# Varying a minibinder against a Rho-binding antiterminator

The target is the Rho-binding antiterminator from Marinobacter.

Target sequence: MAGAKPFLETSLRSKLTRYILQQQMVELVYRDASGQVQVVHSRIRDLFTRPGGDFLALDKGVLLAVDHILIIDGQNLNAY

Starting binder: MSPLELARRLLELNRREAAKGLPSGDPTEVLAVVEEALRKAAEGPDAEAYDEIYQLAMILLNAMQGTNTVGVSLEDIADWLEERIERLIRRLA

Predicted starting complex, target first:
């Protein structure tokens, strides 16, 4: 069964690192703390790895754990 | 304040607020950093440094208020902020 993955796959990690360096605006689709799906268009400012998973820092102080992200720039991370 | 001075102030604030336990306290001093960094990022010299300070200060503000963090513990946020602010200070020094 596919489920939310707490860590980015290597190829996606490399792509996001490039986006960070290039200040690339991307579209992110994520599930917020209340369970609602949100769509944002933001730069990815940083990527941080912790023992329980990766998280992204976006514009204006928004922080998202990767296992809450459904789509980055049109690429599905998980079916759910 | 210069970018270096403002970043050092933010580091001090992050350490202080983390020691109290997040979410925490009166945001007045962090808001002052946010407002100065935002204003100085809009024009003038060092705009990019002030923008970076602004973004980091907003993360601390959000952590103090318990908002705009999804799936990330407040302890991890404080640790991450210390590392990133220290890195910024090294680049500015």
């Amino acid at each position: 069964m596919a489920g939310a993955k707490p860590f980015l796959e290597t190829s996606l990690r490399s792509k996001l690192t490039r986006y960070i360096l290039q200040q690339q605006m991307v579209e992110l689709v994520y599930r917020d703390a209340s369970g609602q799906v949100q769509v944002v268009h933001s730069r990815i400012r940083d990527l941080f790895t912790r023992p329980g998973g990766d998280f992204l820092a976006l514009d204006k102080g928004v922080l998202l754990a990767v296992d809450h992200i459904l789509i980055i720039d049109g690429q599905n991370l998980n079916a759910y | 304040m210069s970018p270096l001075e403002l970043a050092r102030r933010l580091l001090e604030l992050n350490r202080r607020e983390a020691a109290k336990g997040l979410p925490s306290g009166d945001p007045t001093e962090v808001l002052a950093v946010v407002e100065e960094a935002l204003r100085k990022a809009a024009e003038g010299p060092d705009a990019e440094a002030y923008d970076e300070i602004y973004q980091l200060a907003m993360i601390l503000l959000n952590a103090m208020q318990g908002t705009n963090t999804v799936g990330v513990s407040l302890e991890d946020i404080a640790d991450w902020l210390e590392e990133r602010i220290e890195r910024l200070i090294r680049r500015l020094a």

The structures here are computed rather than measured, so read every effect on binding as a prediction.

## 1. D51->Y

The starting design is the first incumbent. Its D51, in helix 3, forms a salt bridge with target R45, and this swap substitutes tyrosine. The variant ranks worse and is set aside. Its modeled complex is too uncertain to show where the tyrosine lies, but a neutral ring cannot keep the charge pair, which may account for the loss.

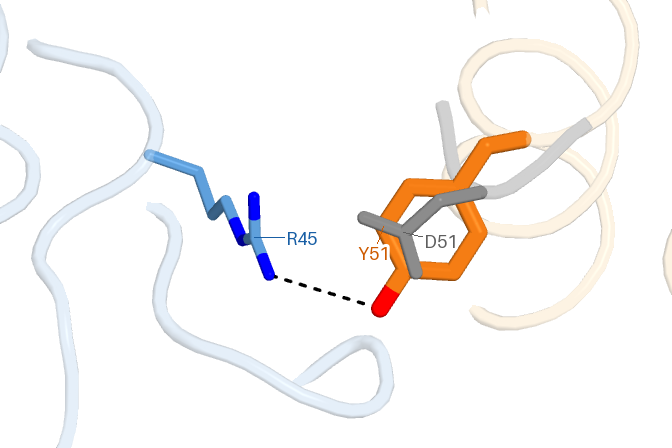
D51->Y beside target R45, with the old side chain in gray, the new one in orange and the target in blue. Here and below, any dashes link polar atoms that lie close in one sampled model; some don't hold up in repeat predictions, and the text doesn't count them.

## 2. I77->K

Binder I77, in helix 4, rests against target L63, a hydrophobic strand residue. Replacing it with lysine is predicted to weaken binding. No reliable arrangement emerges for the variant. A likely difficulty is that lysine's charge would have to shed water beside a leucine that offers nothing in return.

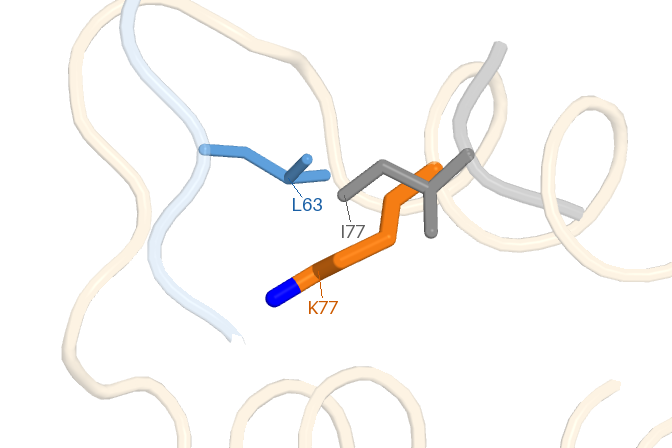
I77->K with target L63.

## 3. I59->E

In binder helix 3, I59 touches target G61 and L63. With glutamate in its place, predicted affinity is essentially unchanged, and the incumbent stays. E59 touches the same pair, while binder Q55 moves its hydrogen bond from the backbone of target K60 to that of L58. Glutamate's methylene groups may supply the contact while its charge remains in water.

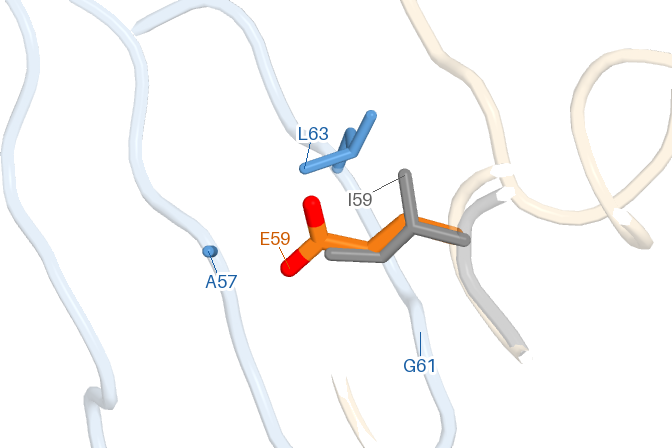
I59->E with target A57, G61 and L63.

## 4. M58->D

Binder M58, also in helix 3, lies against K60 in a target loop and is swapped for aspartate. Predicted affinity decreases, and the new side chain cannot be placed with confidence. An acid beside a lysine looks attractive, but methionine probably uses the lysine's hydrocarbon stem, which a short, charged group would cover poorly.

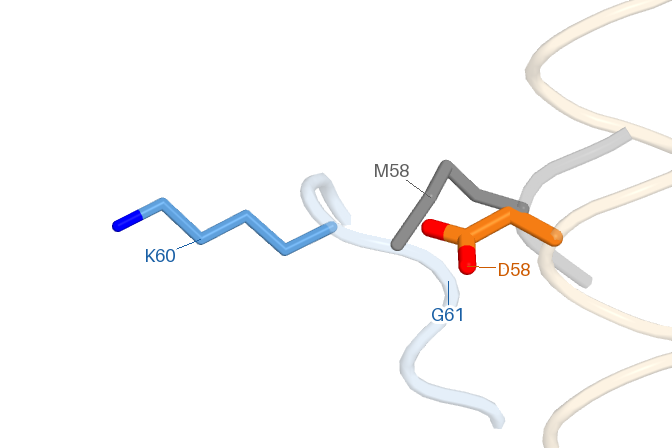
M58->D with target K60 and G61.

## 5. M58->Y

The same methionine, resting on target K60, now becomes tyrosine. This variant ranks about level with the incumbent and is not kept. Y58 contacts both K60 and G61 of the target. Together with the aspartate result, this suggests that the position needs some nonpolar surface but is flexible about its shape.

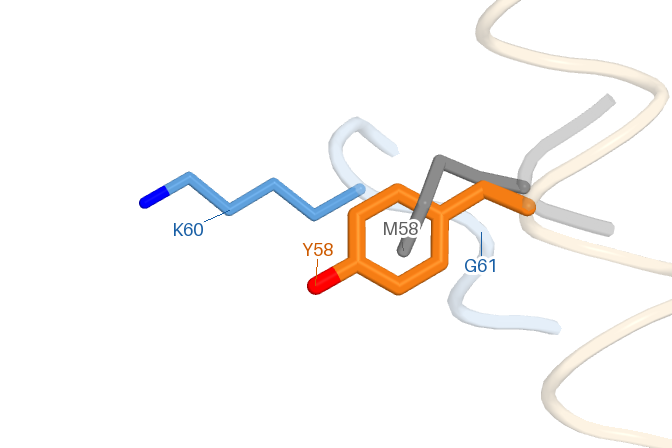
M58->Y with target K60 and G61.

## 6. D51->E

Glutamate lengthens binder D51, the partner of target R45, by one methylene. Predicted affinity holds about steady, so aspartate stays. E51 makes the same salt bridge. Given how tyrosine fares here, charge seems to matter more than exact reach.

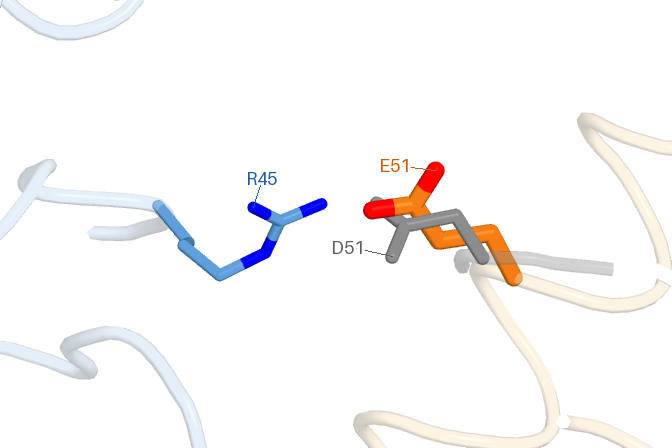
D51->E with target R45.

## 7. N62->K

Binder N62, in helix 3, hydrogen-bonds to the backbone of target G61. The lysine variant is predicted to bind far worse. Its modeled placement is too doubtful for contacts to be read. A backbone partner has little freedom to adjust, so a long, charged side chain may be unable to reproduce the amide's geometry.

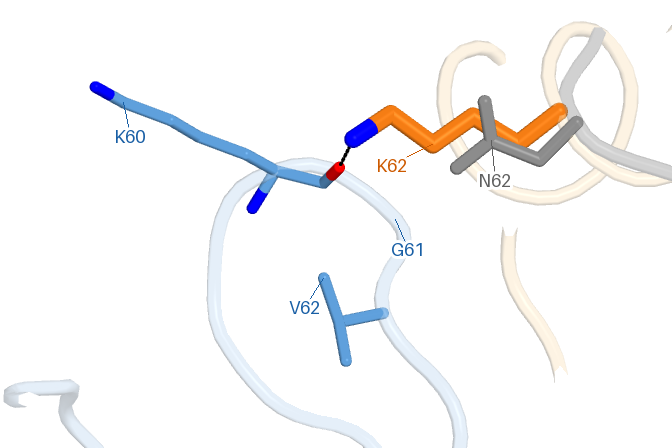
N62->K with target K60, G61 and V62.

## 8. R84->E

This swap reverses the charge of binder R84, which forms a salt bridge from helix 4 to target D46. The ranking hardly moves, and arginine is retained. E84 sits near the like-charged D46 but touches target F48, and binder E83 gains a salt bridge with target R50. These gains may offset the lost pair.

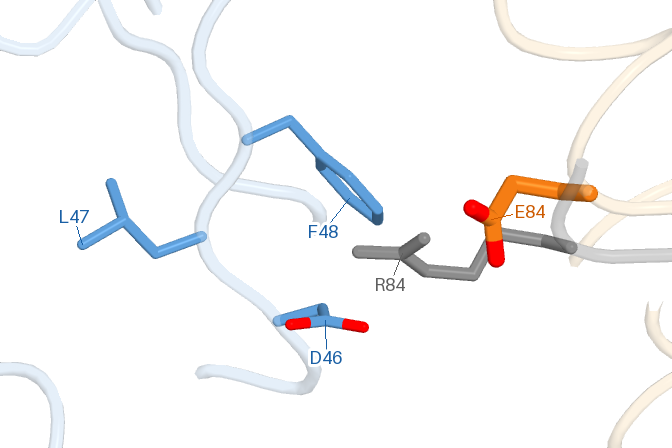
R84->E with target D46, L47 and F48.

## 9. I59->V

Valine trims one carbon from binder I59, which lies over target G61 and L63. Predicted affinity increases greatly, and this variant becomes the incumbent. V59 keeps both contacts, while in helix 4, D76 now leans on target R50 and W80 reaches target L63. Perhaps the shorter side chain lets the binder settle closer than isoleucine or glutamate allows, though the contacts alone hardly explain so large a gain.

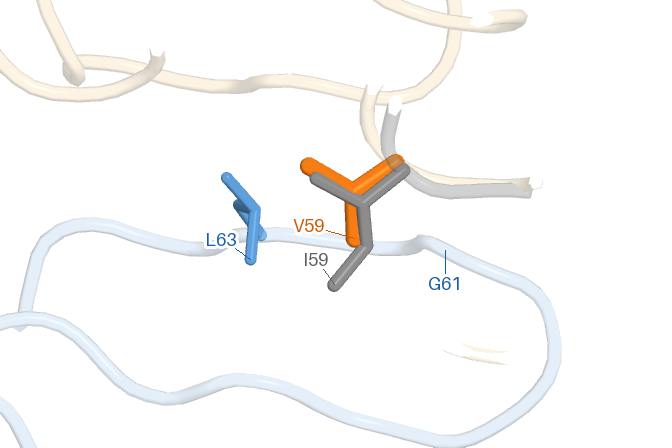
I59->V with target G61 and L63.

## 10. E83->K

Binder E83, in helix 4, only grazes target F48. Changing it to lysine is expected to reduce affinity, so the V59 incumbent stands. K83 puts a positive charge near target R50, and repulsion is the likely cost. A residue with little direct contact can still feel the target's charges.

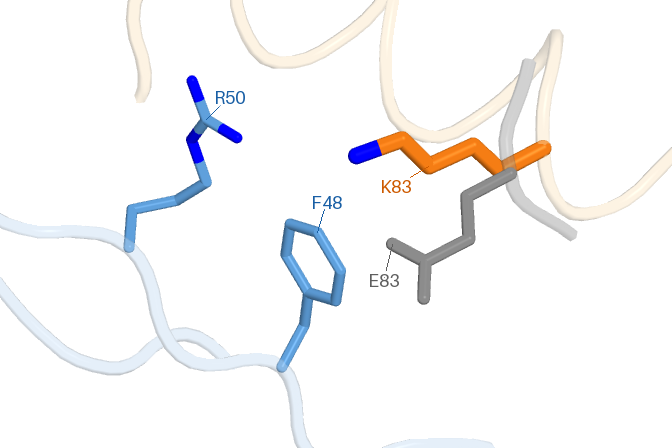
E83->K with target F48 and R50.

## 11. V72->Y

From a binder loop, V72 nestles among target strand residues F55, L63, L64 and A65. With tyrosine here, the design ranks far worse. Y72 keeps those neighbors and adds hydrogen bonds to the backbone of L63, L64 and A65. However, binder I77 leaves target L63, D76 stops leaning on target R50, and W80 loses a hydrogen bond to target D46. The larger ring seems to wedge helix 4 away, costing more than its new bonds provide.

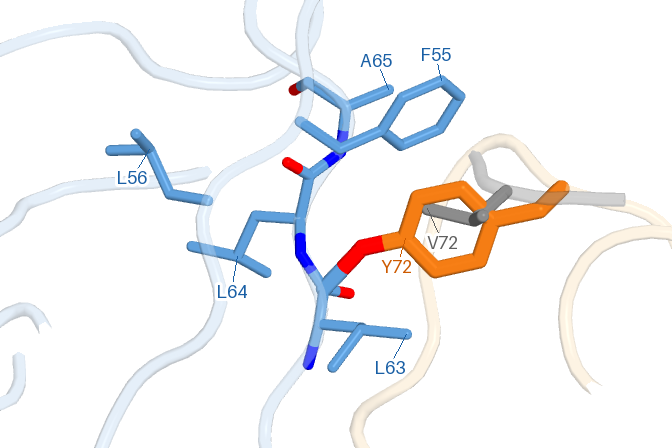
V72->Y with target F55, L56, L63, L64 and A65.

## 12. T69->F

In the same binder loop, T69 touches target L63 and is replaced by phenylalanine. The swap is predicted to strengthen binding and joins V59 in the incumbent. F69 still touches L63, binder V70 gains contact with target A33, and V72 loses contact with target A65. A more hydrophobic neighbor may suit the leucine, or the benefit may come from a small shift of the loop.

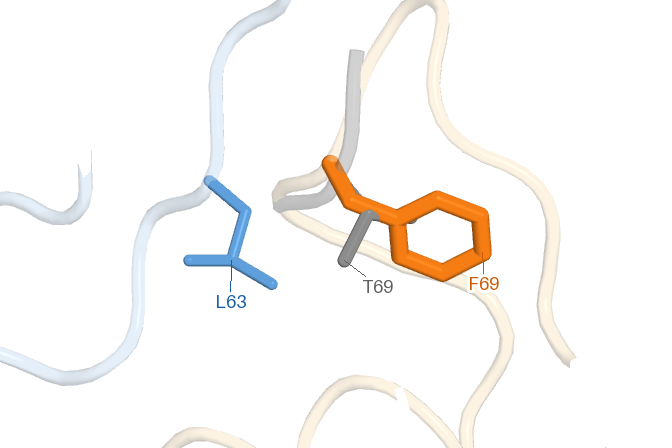
T69->F with target L63.

## 13. P23->R

Binder P23 lies in another loop and has no consistent contact with the target. Arginine leaves predicted affinity about where it was and is not carried forward. R23 finds no lasting partner either, which probably explains why such different chemistry matters so little.

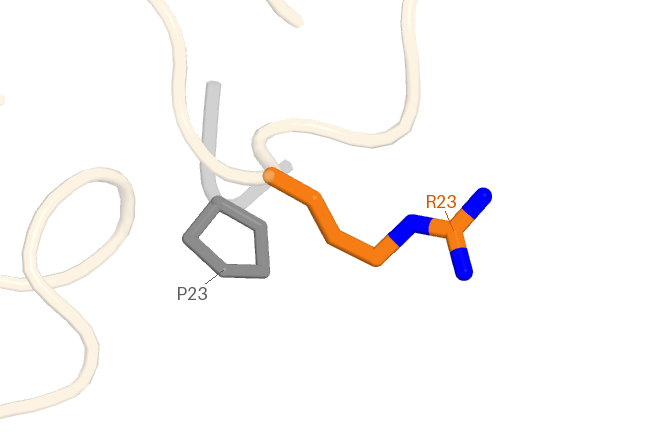
P23->R, with no target residue near enough to draw.

## 14. Q55->K

Binder Q55, in helix 3, lies along target R45 and hydrogen-bonds to the backbone of target K60. On swapping it for lysine, predicted affinity decreases sharply. K55 still touches R45, now a like charge, and the hydrogen bond is gone. Binder D51 also loses its salt bridge to R45, while V70 and W80 part from target A33 and L63, respectively. Local repulsion plausibly unsettles the wider interface.

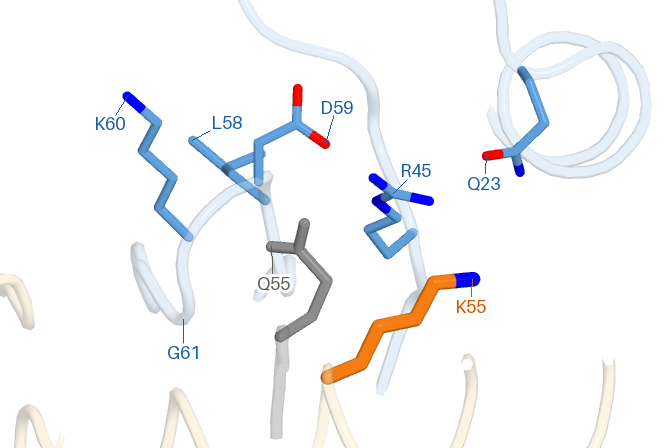
Q55->K with nearby target residues, including R45, D59, K60 and G61.

## 15. D76->L

Binder D76, in helix 4, rests on target R50 and forms a salt bridge with it. Leucine, similar in shape but nonpolar, takes its place. The variant ranks better and becomes the incumbent. L76 contacts target F48, R50 and F55, binder D79 and E83 both form salt bridges with R50, and V72 picks up target L64. The likely advantage is that leucine covers an aromatic patch while neighboring acids take over the charge pairing.

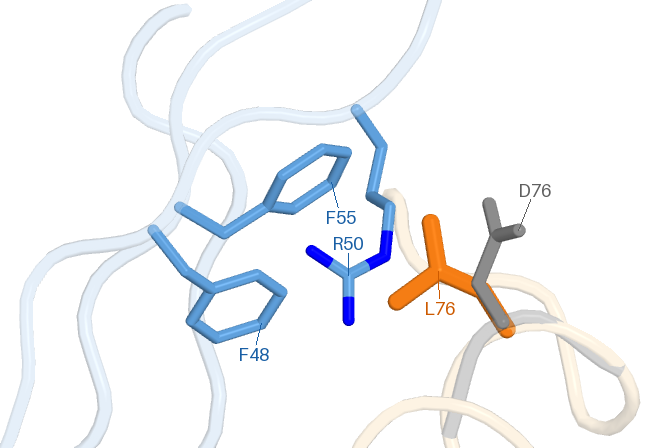
D76->L with target F48, R50 and F55.

## 16. L76->M

The binder's new L76, set against target F48, R50 and F55, is swapped for methionine. This variant is predicted to bind about as well, and leucine stays. M76 reaches the same residues, although binder D79 loses its salt bridge to R50. The patch appears to accept either medium-sized hydrophobic side chain.

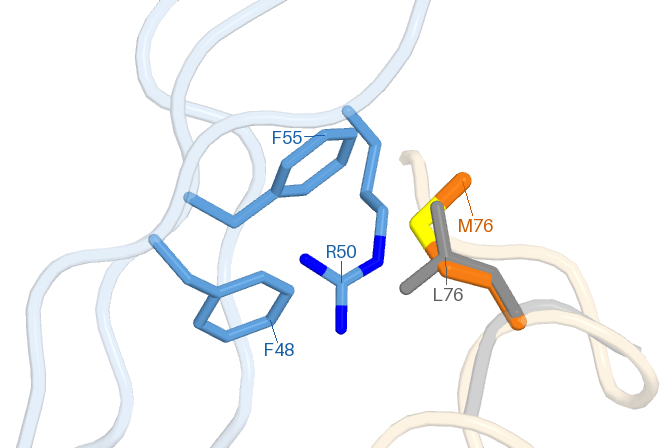
L76->M with target F48, R50 and F55.

## 17. W80->K

Binder W80, in helix 4, spreads across target D46, F48, A57 and L63 and hydrogen-bonds to D46. Lysine here is expected to reduce affinity greatly. K80 retains only F48, binder L76 loses target F48 and F55, and V70 loses target A33. A thin, flexible chain probably cannot replace the broad indole, which may also steady the neighboring contacts.

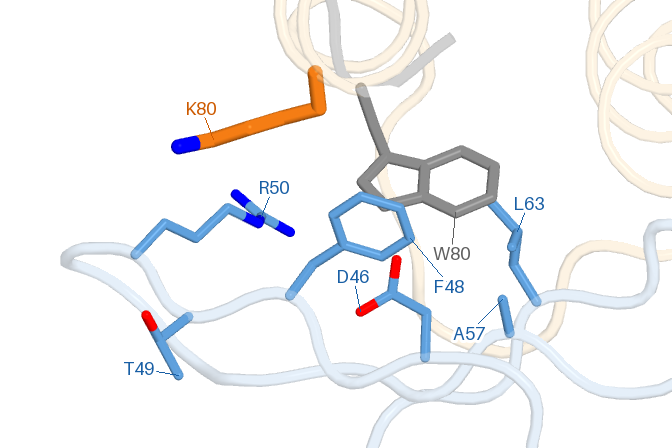
W80->K with nearby target residues, including D46, F48, A57 and L63.

## 18. N62->S

In the incumbent, N62 hydrogen-bonds to the backbone of both target K60 and G61. Shortening it to serine is predicted to weaken binding, so asparagine remains. S62 bonds only to G61, and binder V70 and I77 lose touch with target A33 and L63, respectively. Since lysine also fares poorly, asparagine's length and amide group both seem suited to this site.

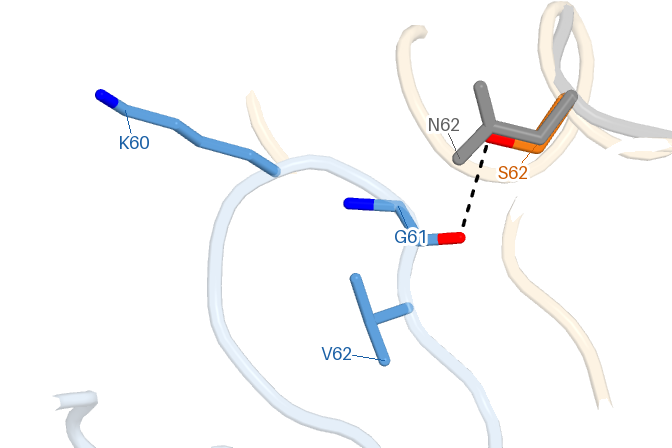
N62->S with target K60, G61 and V62.

## What the target wants from a binder

The best design carries I59->V, T69->F and D76->L. It ranks far better than the start, and its interface is predicted with confidence.

Final binder: MSPLELARRLLELNRREAAKGLPSGDPTEVLAVVEEALRKAAEGPDAEAYDEIYQLAMVLLNAMQGTNFVGVSLELIADWLEERIERLIRRLA

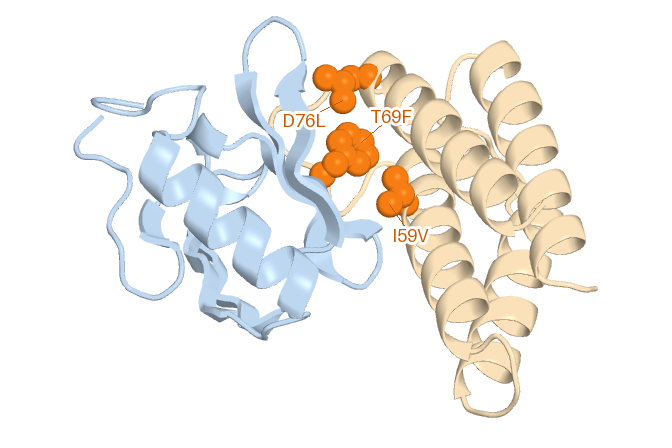
The whole final complex, with the target in pale blue, the binder in pale orange and the side chains that differ from the start as orange spheres.

The predictions favor closely fitted hydrophobic cover over target F48, F55 and L63. On the binder, that means tryptophan at 80, isoleucine at 77, leucine or methionine at 76, and phenylalanine over threonine at 69. Compact valine is preferred at 59 and 72. Binder N68 and V70 also pair their backbones with the target strand at L63 and A65, though no swap tests those positions.

Around this core, the predictions favor an acid at binder 51 for target R45, glutamine at 55 and asparagine at 62 for the target backbone at K60 and G61, and a sizable side chain such as methionine or tyrosine at 58. Acids at binder 79 and 83 can pair with target R50, leaving 76 free to be hydrophobic. Binder 84 tolerates charge reversal, and 23 tolerates arginine.

They disfavor positive charge at binder 55 or 83, near the target's arginines, and lysine in the hydrophobic positions 77 and 80. Also best avoided are tyrosine at 51, aspartate at 58, lysine or serine at 62, and a bulky ring at 72, even one that adds hydrogen bonds.